Substitutions in a nanobody against a DUF3471 domain-containing protein

The target was a DUF3471 domain-containing protein from Spirosomataceae: MKALFLSALLMYTSAAVSPVSAHNTPNQASAFITADDKELQQYAGTYTFTENGTFQKLTITVEKGELYGQVDSNESYKLVKQSEPDSYKSTSTYGSVYTFTRDPNTKAVTGFRMKIMDYNLEGKKDKQ

The starting nanobody, numbered sequentially along its chain, was: QVQLVESGGGLVQAGGSLRLSCAASRRTVLIAVMAWFRQAPGKEREFVAKIRWLGGTTTYGDSVKGRFTISRDKGKNTVYLQMDSLKPEDTAVYYCAALSLSSLFSGNVEYDYWGQGTQVTVSS

A model of the two together, with the target as the first chain:
């Protein structure tokens, strides 16, 4: 595995692969995407809440193998995987729980539900 | 915004009952918790009771547990405080308070909406 300017791949993992180099990137290189980050990227993006009078936007990002969620302009919090599929709990003090929703045929992430303080809110993933 | 207006206060003899109401105009915000507080002259404000607006889970201050009951009617946007077995020590101005979902999400632990209060006087 060599990484030149053209492609900086990854840091790695595993046995299954071969030589992703350690350090292929010059100073201007972007962050590397690991295998864990790549799987988490399916959730990343912006989402619009269904009208609820309080919240408008959810922004999901991936950083260093973790999901982060930001509602509107509030603080971004880490989201911790739960036992249910596609379910993550915010590390904020009040612990909102997100369940991402998918198209049943394509399996693409298309939206979310959010449970907080007995409210069940929801939204759709914005198109790119 | 939400506006809170209390009613139902008055004068009552010890051992009697009163029911307070707090009407909430739920214009553009979701409410997480509604609460009652009270303040007697020269004393600090005291927590009385709270209720999770949708789930209905209740919590009471030790001085009123077993005598007071908080409830709400979601259709009328109103929270109630049923006060039974009243004592002169219950004499205070009673305030309705609300914690919005957005303030909760911002990490704010203080109630962000308050009513003007209603006087309860319990005579011996």
């Amino acid at each position: 595995m060599k990484a030149l300017f053209l492609s900086a791949l990854l840091m790695y993992t595993s046995a299954a692969v071969s030589p992703v180099s350690a350090h292929n990137t010059p100073n201007q290189a972007s962050a590397f995407i690991t295998a864990d980050d790549k799987e988490l990227q399916q959730y990343a993006g912006t989402y619009t809440f269904t009208e609820n009078g309080t919240f408008q936007k959810l922004t999901i990002t991936v950083e260093k193998g973790e999901l982060y969620g930001q509602v509107d302009s509030n603080e971004s919090y880490k989201l911790v995987k739960q036992s249910e599929p596609d379910s993550y709990k915010s590390t904020s003090t009040y612990g909102s729980v997100y369940t991402f929703t998918r198209d049943p045929n394509t399996k693409a992430v298309t939206g979310f539900r959010m449970k907080i303080m007995d409210y069940n809110l929801e939204g759709k993933k914005d198109k790119q | 915004q939400v506006q809170l207006v209390e009613s139902g206060g008055g004068l009552v003899q010890a051992g009697g009952s009163l029911r307070l109401s707090c009407a909430a105009s739920r214009r553009t915000v979701l409410i997480a918790v509604m609460a009652w507080f009270r303040q007697a002259p020269g004393k600090e404000r005291e927590f009385v009771a709270k209720i999770r607006w949708l789930g209905g889970t209740t919590t009471y201050g030790d001085s009123v547990k077993g005598r007071f009951t908080i409830s709400r009617d979601k259709g009328k946007n109103t929270v109630y405080l049923q006060m039974d077995s009243l004592k002169p020590e219950d004499t205070a101005v009673y305030y309705c308070a609300a914690l919005s979902l957005s303030s909760l999400f911002s990490g704010n632990v203080e109630y962000d909406y308050w009513g003007q209060g209603t006087q309860v006087t319990v005579s011996s």

All structures and outcomes here are computed predictions, and real binding may differ.

The first mutant combined p.Ser102Arg and p.Phe105Met in the binder's CDR3. Ser102 had grazed target Thr54 and Phe55, while Phe105 lay against target Phe55, Val71, Met114 and Ile116. The pair was computed to be favorable and became the current lead. Arg102 rested on Thr54, and Met105 exchanged Met114 for target Tyr94. A flexible methionine may have fitted this hydrophobic patch better than a rigid ring, although either substitution could have been responsible.

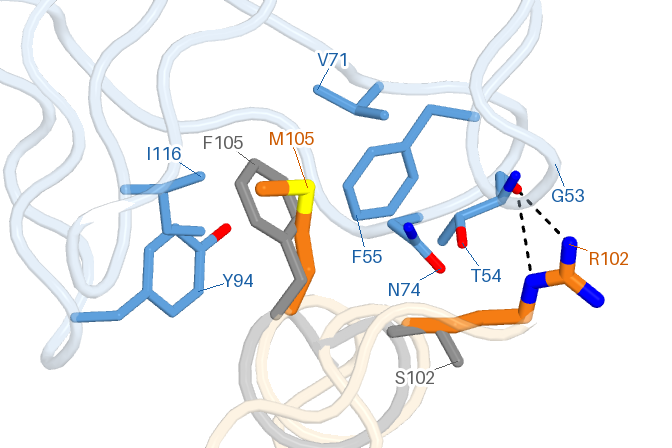
Substitutions p.Ser102Arg and p.Phe105Met near target Thr54, Phe55 and Tyr94, with old side chains gray, new ones orange and target residues blue. Only one of the repeated predictions is pictured each time, with dashes for its possible hydrogen bonds; some don't hold up in repeat predictions, and the text doesn't count them.

In CDR1, p.Leu30Pro replaced a leucine that touched target Thr54, Tyr119 and Leu121 and made a backbone hydrogen bond to Thr54. It was computed to be unfavorable. Pro30 kept only Tyr119, and the lost contacts probably outweighed gains in CDR3, including hydrogen bonds to target Asn74.

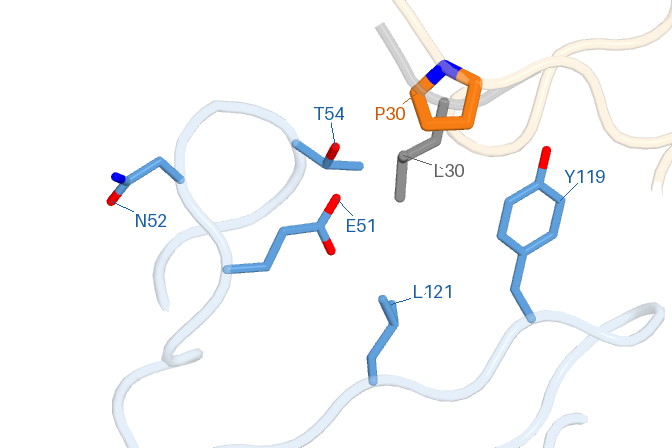
Substitution p.Leu30Pro beside target Thr54, Tyr119 and Leu121.

Next, p.Met105Leu altered the side chain lying among target Phe55, Val71, Tyr94 and Ile116. This was computed to be strongly unfavorable. Leu105 lost Tyr94, although binder Arg102 gained a salt bridge to target Asp72. Leucine is shorter and branched, and perhaps could not follow the surface as methionine did.

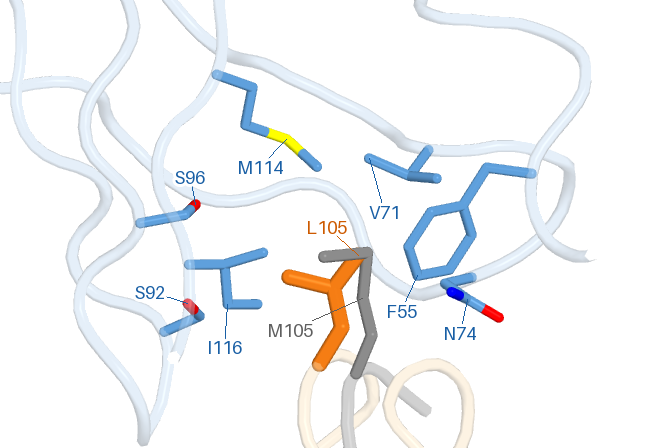
Substitution p.Met105Leu among target Phe55, Val71 and Ile116.

Another mutant paired p.Met105Ile, at that same patch, with p.Arg52Tyr in CDR2, where the arginine leaned on target Met117 and formed a salt bridge with target Asp118. The result was computed to be highly unfavorable, and the nanobody could not be placed reliably. Losing the charge or introducing a branch at 105 could each have contributed.

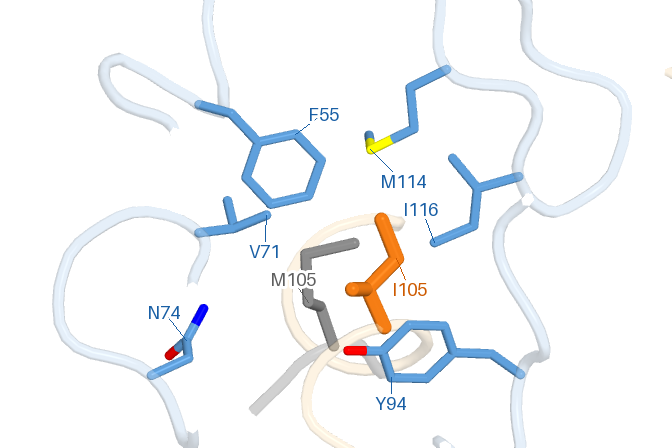
Substitution p.Met105Ile near target Phe55, Val71 and Tyr94, with the mutant laid onto the earlier design's pose.

The substitutions p.Leu54Ile, p.Leu101Asn and p.Arg102Leu came together. On the target, Leu54 had contacted Asp118 and Tyr119, Leu101 had covered Phe55, Ile116, Met117 and Tyr119, and Arg102 had touched Thr54. The combination was computed to be very unfavorable. No trustworthy pose emerged, but a polar asparagine in the middle of a hydrophobic surface seemed the likeliest cause.

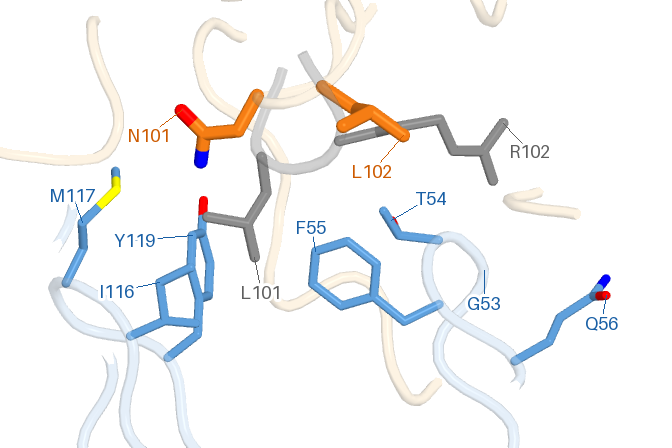
Substitutions p.Leu101Asn and p.Arg102Leu near target Thr54, Phe55 and Tyr119.

Then p.Thr28Asn, p.Leu30Met and p.Leu101Ser changed a CDR1 threonine that skimmed target Gly53 and two leucines that shared target Tyr119. This mutant was computed to be strongly unfavorable, with its binding mode left uncertain. Serine would remove most of the nonpolar bulk at 101, though its effect was not isolated.

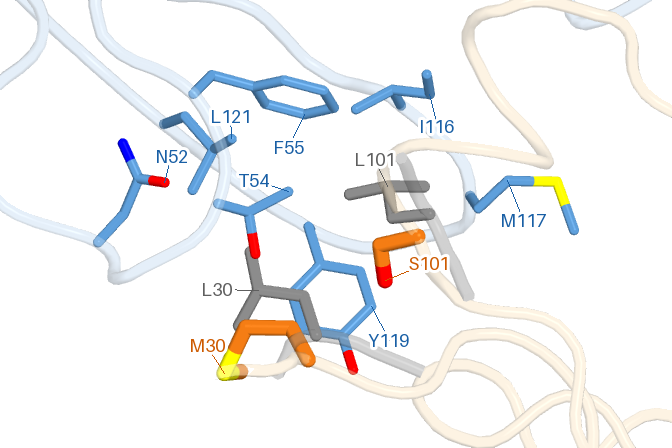
Substitutions p.Leu30Met and p.Leu101Ser near target Thr54, Phe55 and Tyr119, with the mutant laid onto the earlier design's pose.

In CDR3, p.Leu104Val shortened a side chain resting on target Tyr94 and Met117. Computed to be favorable, it joined the current lead. Val104 kept both neighbors and added target Ile116, suggesting that a compact hydrophobic residue let the loop settle more comfortably.

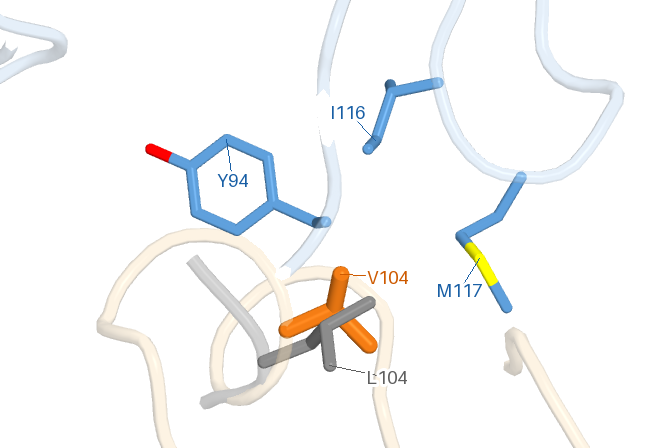
Substitution p.Leu104Val against target Tyr94, Ile116 and Met117.

The next mutant carried p.Leu30Val, p.Leu54Tyr and p.Ser106Ile. In the current lead, Leu30 touched target Thr54 and Tyr119, Leu54 met target Asp118 and Tyr119, and Ser106 brushed target Asn74 and Tyr77. The set was computed to be unfavorable. Val30 lost Thr54, Tyr54 kept the leucine's partners, and Ile106 pressed against Asn74. Shorter reach at 30 or extra bulk at the other sites may have mattered.

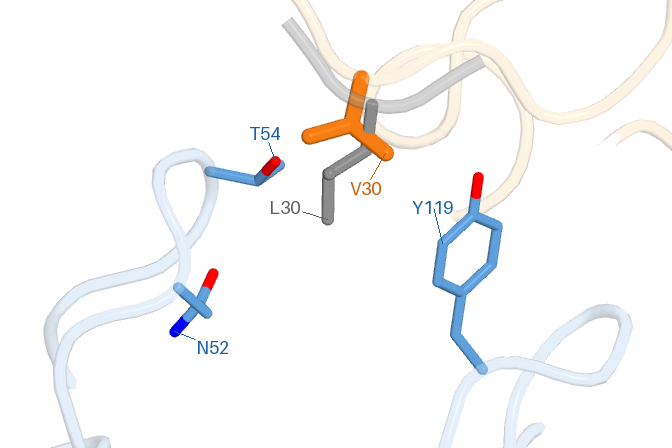
Substitution p.Leu30Val beside target Thr54 and Tyr119.

Taken alone, p.Leu54Tyr put an aromatic ring where leucine had met target Asp118 and Tyr119. It was computed to be highly unfavorable. Those contacts persisted, but the nanobody shifted on the target. The ring may have been awkward to accommodate, though the contacts did not explain why it cost more alone than in the preceding combination.

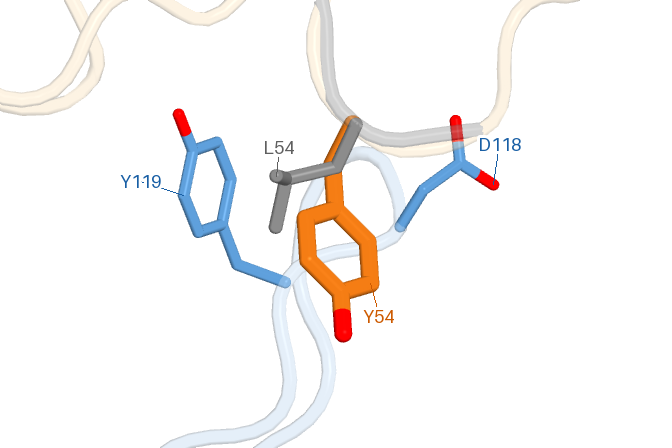
Substitution p.Leu54Tyr beside target Asp118 and Tyr119, with the old binder laid onto the new pose.

Also in CDR2, p.Arg52Ile and p.Gly55Ser changed two residues holding target Asp118, the arginine by a salt bridge and the glycine by a backbone hydrogen bond. Together they were computed to be unfavorable. Ile52 still touched target Met117, but the salt bridge was gone and Ser55 only grazed Asp118. A looser hold on that aspartate was the probable cost.

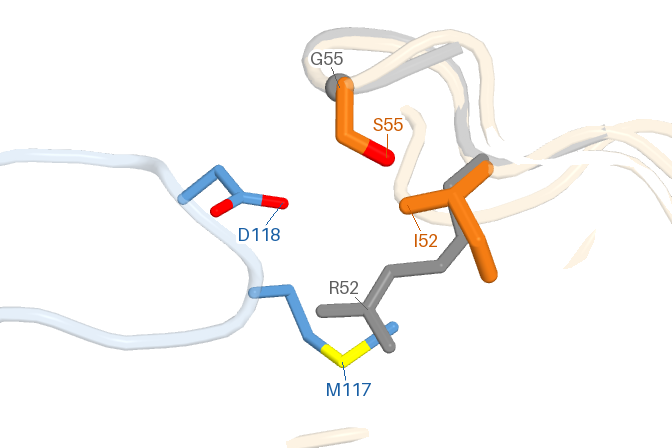
Substitutions p.Arg52Ile and p.Gly55Ser near target Met117 and Asp118, with the old binder laid onto the new pose.

The single substitution p.Gly55Ser replaced just the glycine bonded to target Asp118. It was computed to be roughly neutral and was not kept. Ser55 made its own hydrogen bond to Asp118, which pointed to the loss of binder Arg52 as the main liability in the double mutant.

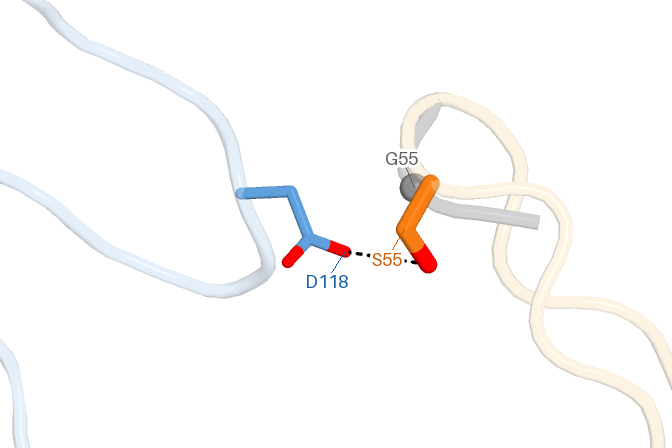
Substitution p.Gly55Ser next to target Asp118.

With p.Ser106Ala, a CDR3 residue in light contact with target Asn74 and Tyr77 lost its hydroxyl. The mutant was computed to be favorable and became the current lead. Ala106 touched the same residues just as lightly, so the contacts offered no explanation.

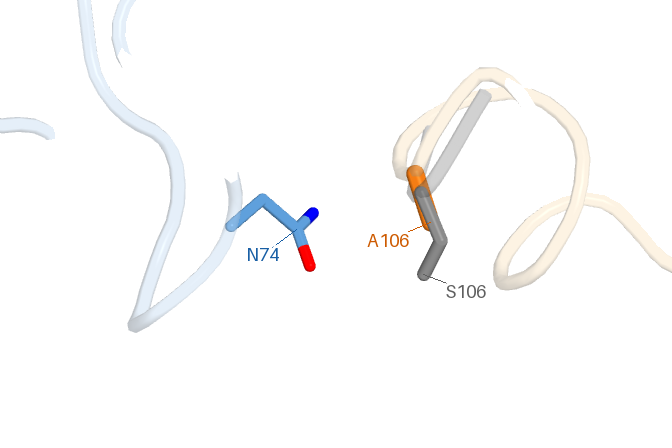
Substitution p.Ser106Ala next to target Asn74.

The reversion p.Val104Leu enlarged the valine seated against target Tyr94, Ile116 and Met117. This was computed to be very unfavorable. Leucine kept those partners, but binder Asn108 lost its backbone hydrogen bond to Tyr94, as though the longer side chain had displaced the neighboring stretch of loop.

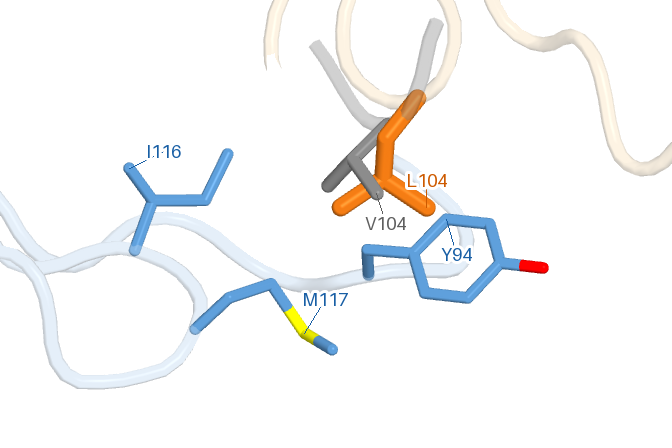
Substitution p.Val104Leu against target Tyr94, Ile116 and Met117.

A further mutant combined p.Ile31Val, p.Leu101Phe and p.Gly107Ser. Ile31 had made a backbone hydrogen bond to target Tyr119, Leu101 had lain on target Phe55, Ile116 and Tyr119, and Gly107 had skimmed target Tyr77, Thr93 and Tyr94. The trio was computed to be strongly unfavorable and gave no dependable pose. Crowding at 101 or lost backbone freedom at 107 was plausible, but the effects could not be separated.

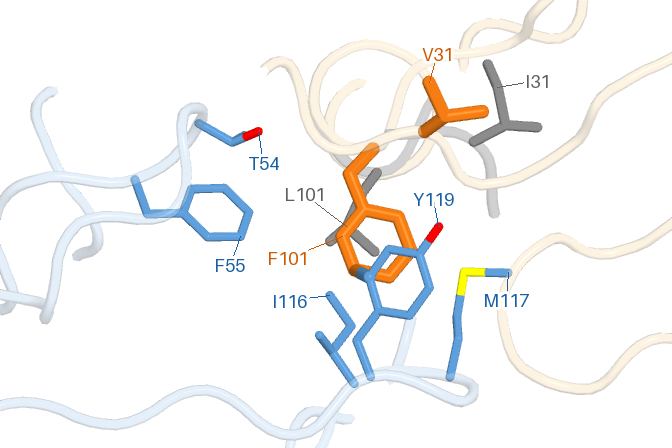
Substitutions p.Ile31Val and p.Leu101Phe near target Phe55, Ile116 and Tyr119.

Across CDR1 and CDR2 came p.Leu30Pro, p.Val33Ile and p.Leu54Glu. By then Leu30 rested only on target Tyr119, Val33 scarcely reached target Met117, and Leu54 lay against target Asp118 and Tyr119. The combination was computed to be favorable, and all three entered the current lead. Pro30 touched target Thr54 as well as Tyr119, Ile33 settled on Met117, and Glu54 kept the leucine's neighbors. Binder Ala106 gained a backbone hydrogen bond to target Tyr77, while binder Leu101 and Arg102 drew away from target Ile116 and Thr54, respectively. The extra carbon at 33 may have filled a gap, and proline may have cost less now that Leu30 had fewer contacts to lose, but no single substitution could be credited.

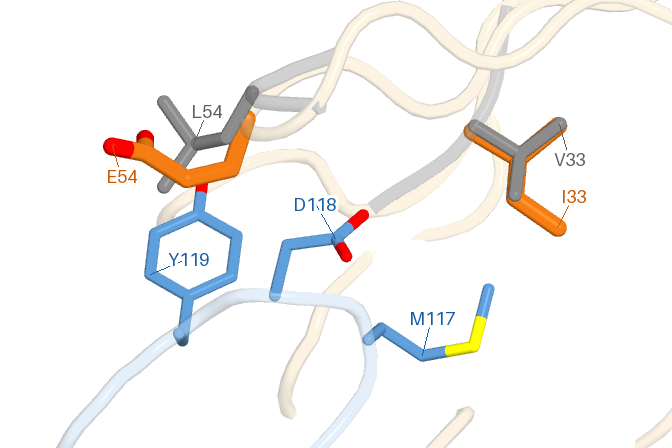
Substitutions p.Val33Ile and p.Leu54Glu near target Met117, Asp118 and Tyr119.

The pair p.Glu54Leu and p.Val104Leu restored leucines where glutamate touched target Asp118 and Tyr119 and valine touched target Tyr94, Ile116 and Met117. It was computed to be highly unfavorable. Both sites kept their partners, yet binder Pro30 left target Thr54, binder Ala32 left Met117, and binder Ala106 lost its bond to target Tyr77. This echoed the earlier disturbance from leucine at 104, leaving the role of position 54 unresolved.

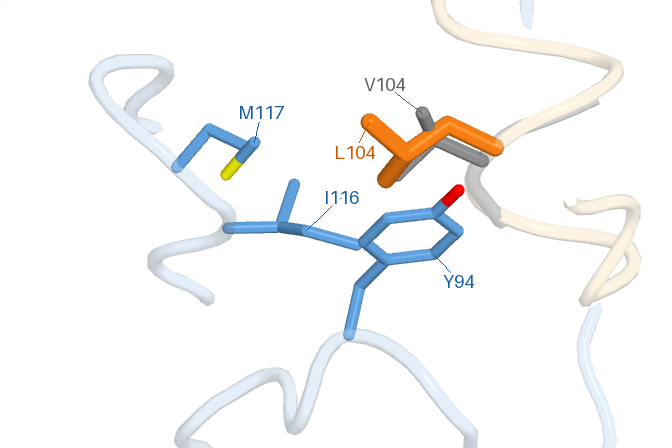
Substitution p.Val104Leu beside target Tyr94, Ile116 and Met117.

The best design overall carried p.Leu30Pro, p.Val33Ile, p.Leu54Glu, p.Ser102Arg, p.Leu104Val, p.Phe105Met and p.Ser106Ala. It was computed to be far more favorable than the start, with a confidently predicted interface. Its sequence was: QVQLVESGGGLVQAGGSLRLSCAASRRTVPIAIMAWFRQAPGKEREFVAKIRWEGGTTTYGDSVKGRFTISRDKGKNTVYLQMDSLKPEDTAVYYCAALSLRSVMAGNVEYDYWGQGTQVTVSS

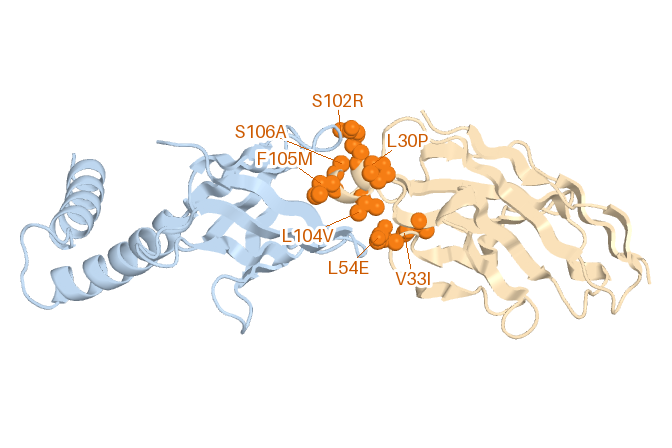
The whole final complex, with the target pale blue, the binder pale orange and side chains that differ from the start as orange spheres.

The predictions favored a binder that covered the target's hydrophobic surface around Phe55, Tyr94, Ile116, Met117 and Tyr119 with closely sized nonpolar side chains: leucine at 101, valine at 104 and flexible methionine at 105. Alanine was preferred at binder position 106, in a stretch running to Asn108 that made backbone hydrogen bonds to target Tyr77, Thr93 and Tyr94. Binder Ile31 made another to Tyr119, and Ala32 lay on Met117. Target Asp118 was best served by the binder's positively charged Arg52, with glycine or serine at 55, while binder Pro30, Ile33 and Glu54 were supported only as a group. The predictions argued against leucine at 104 or 105 and tyrosine at 54 and, less directly, against removing the charge at 52 or placing a polar or aromatic residue at 101.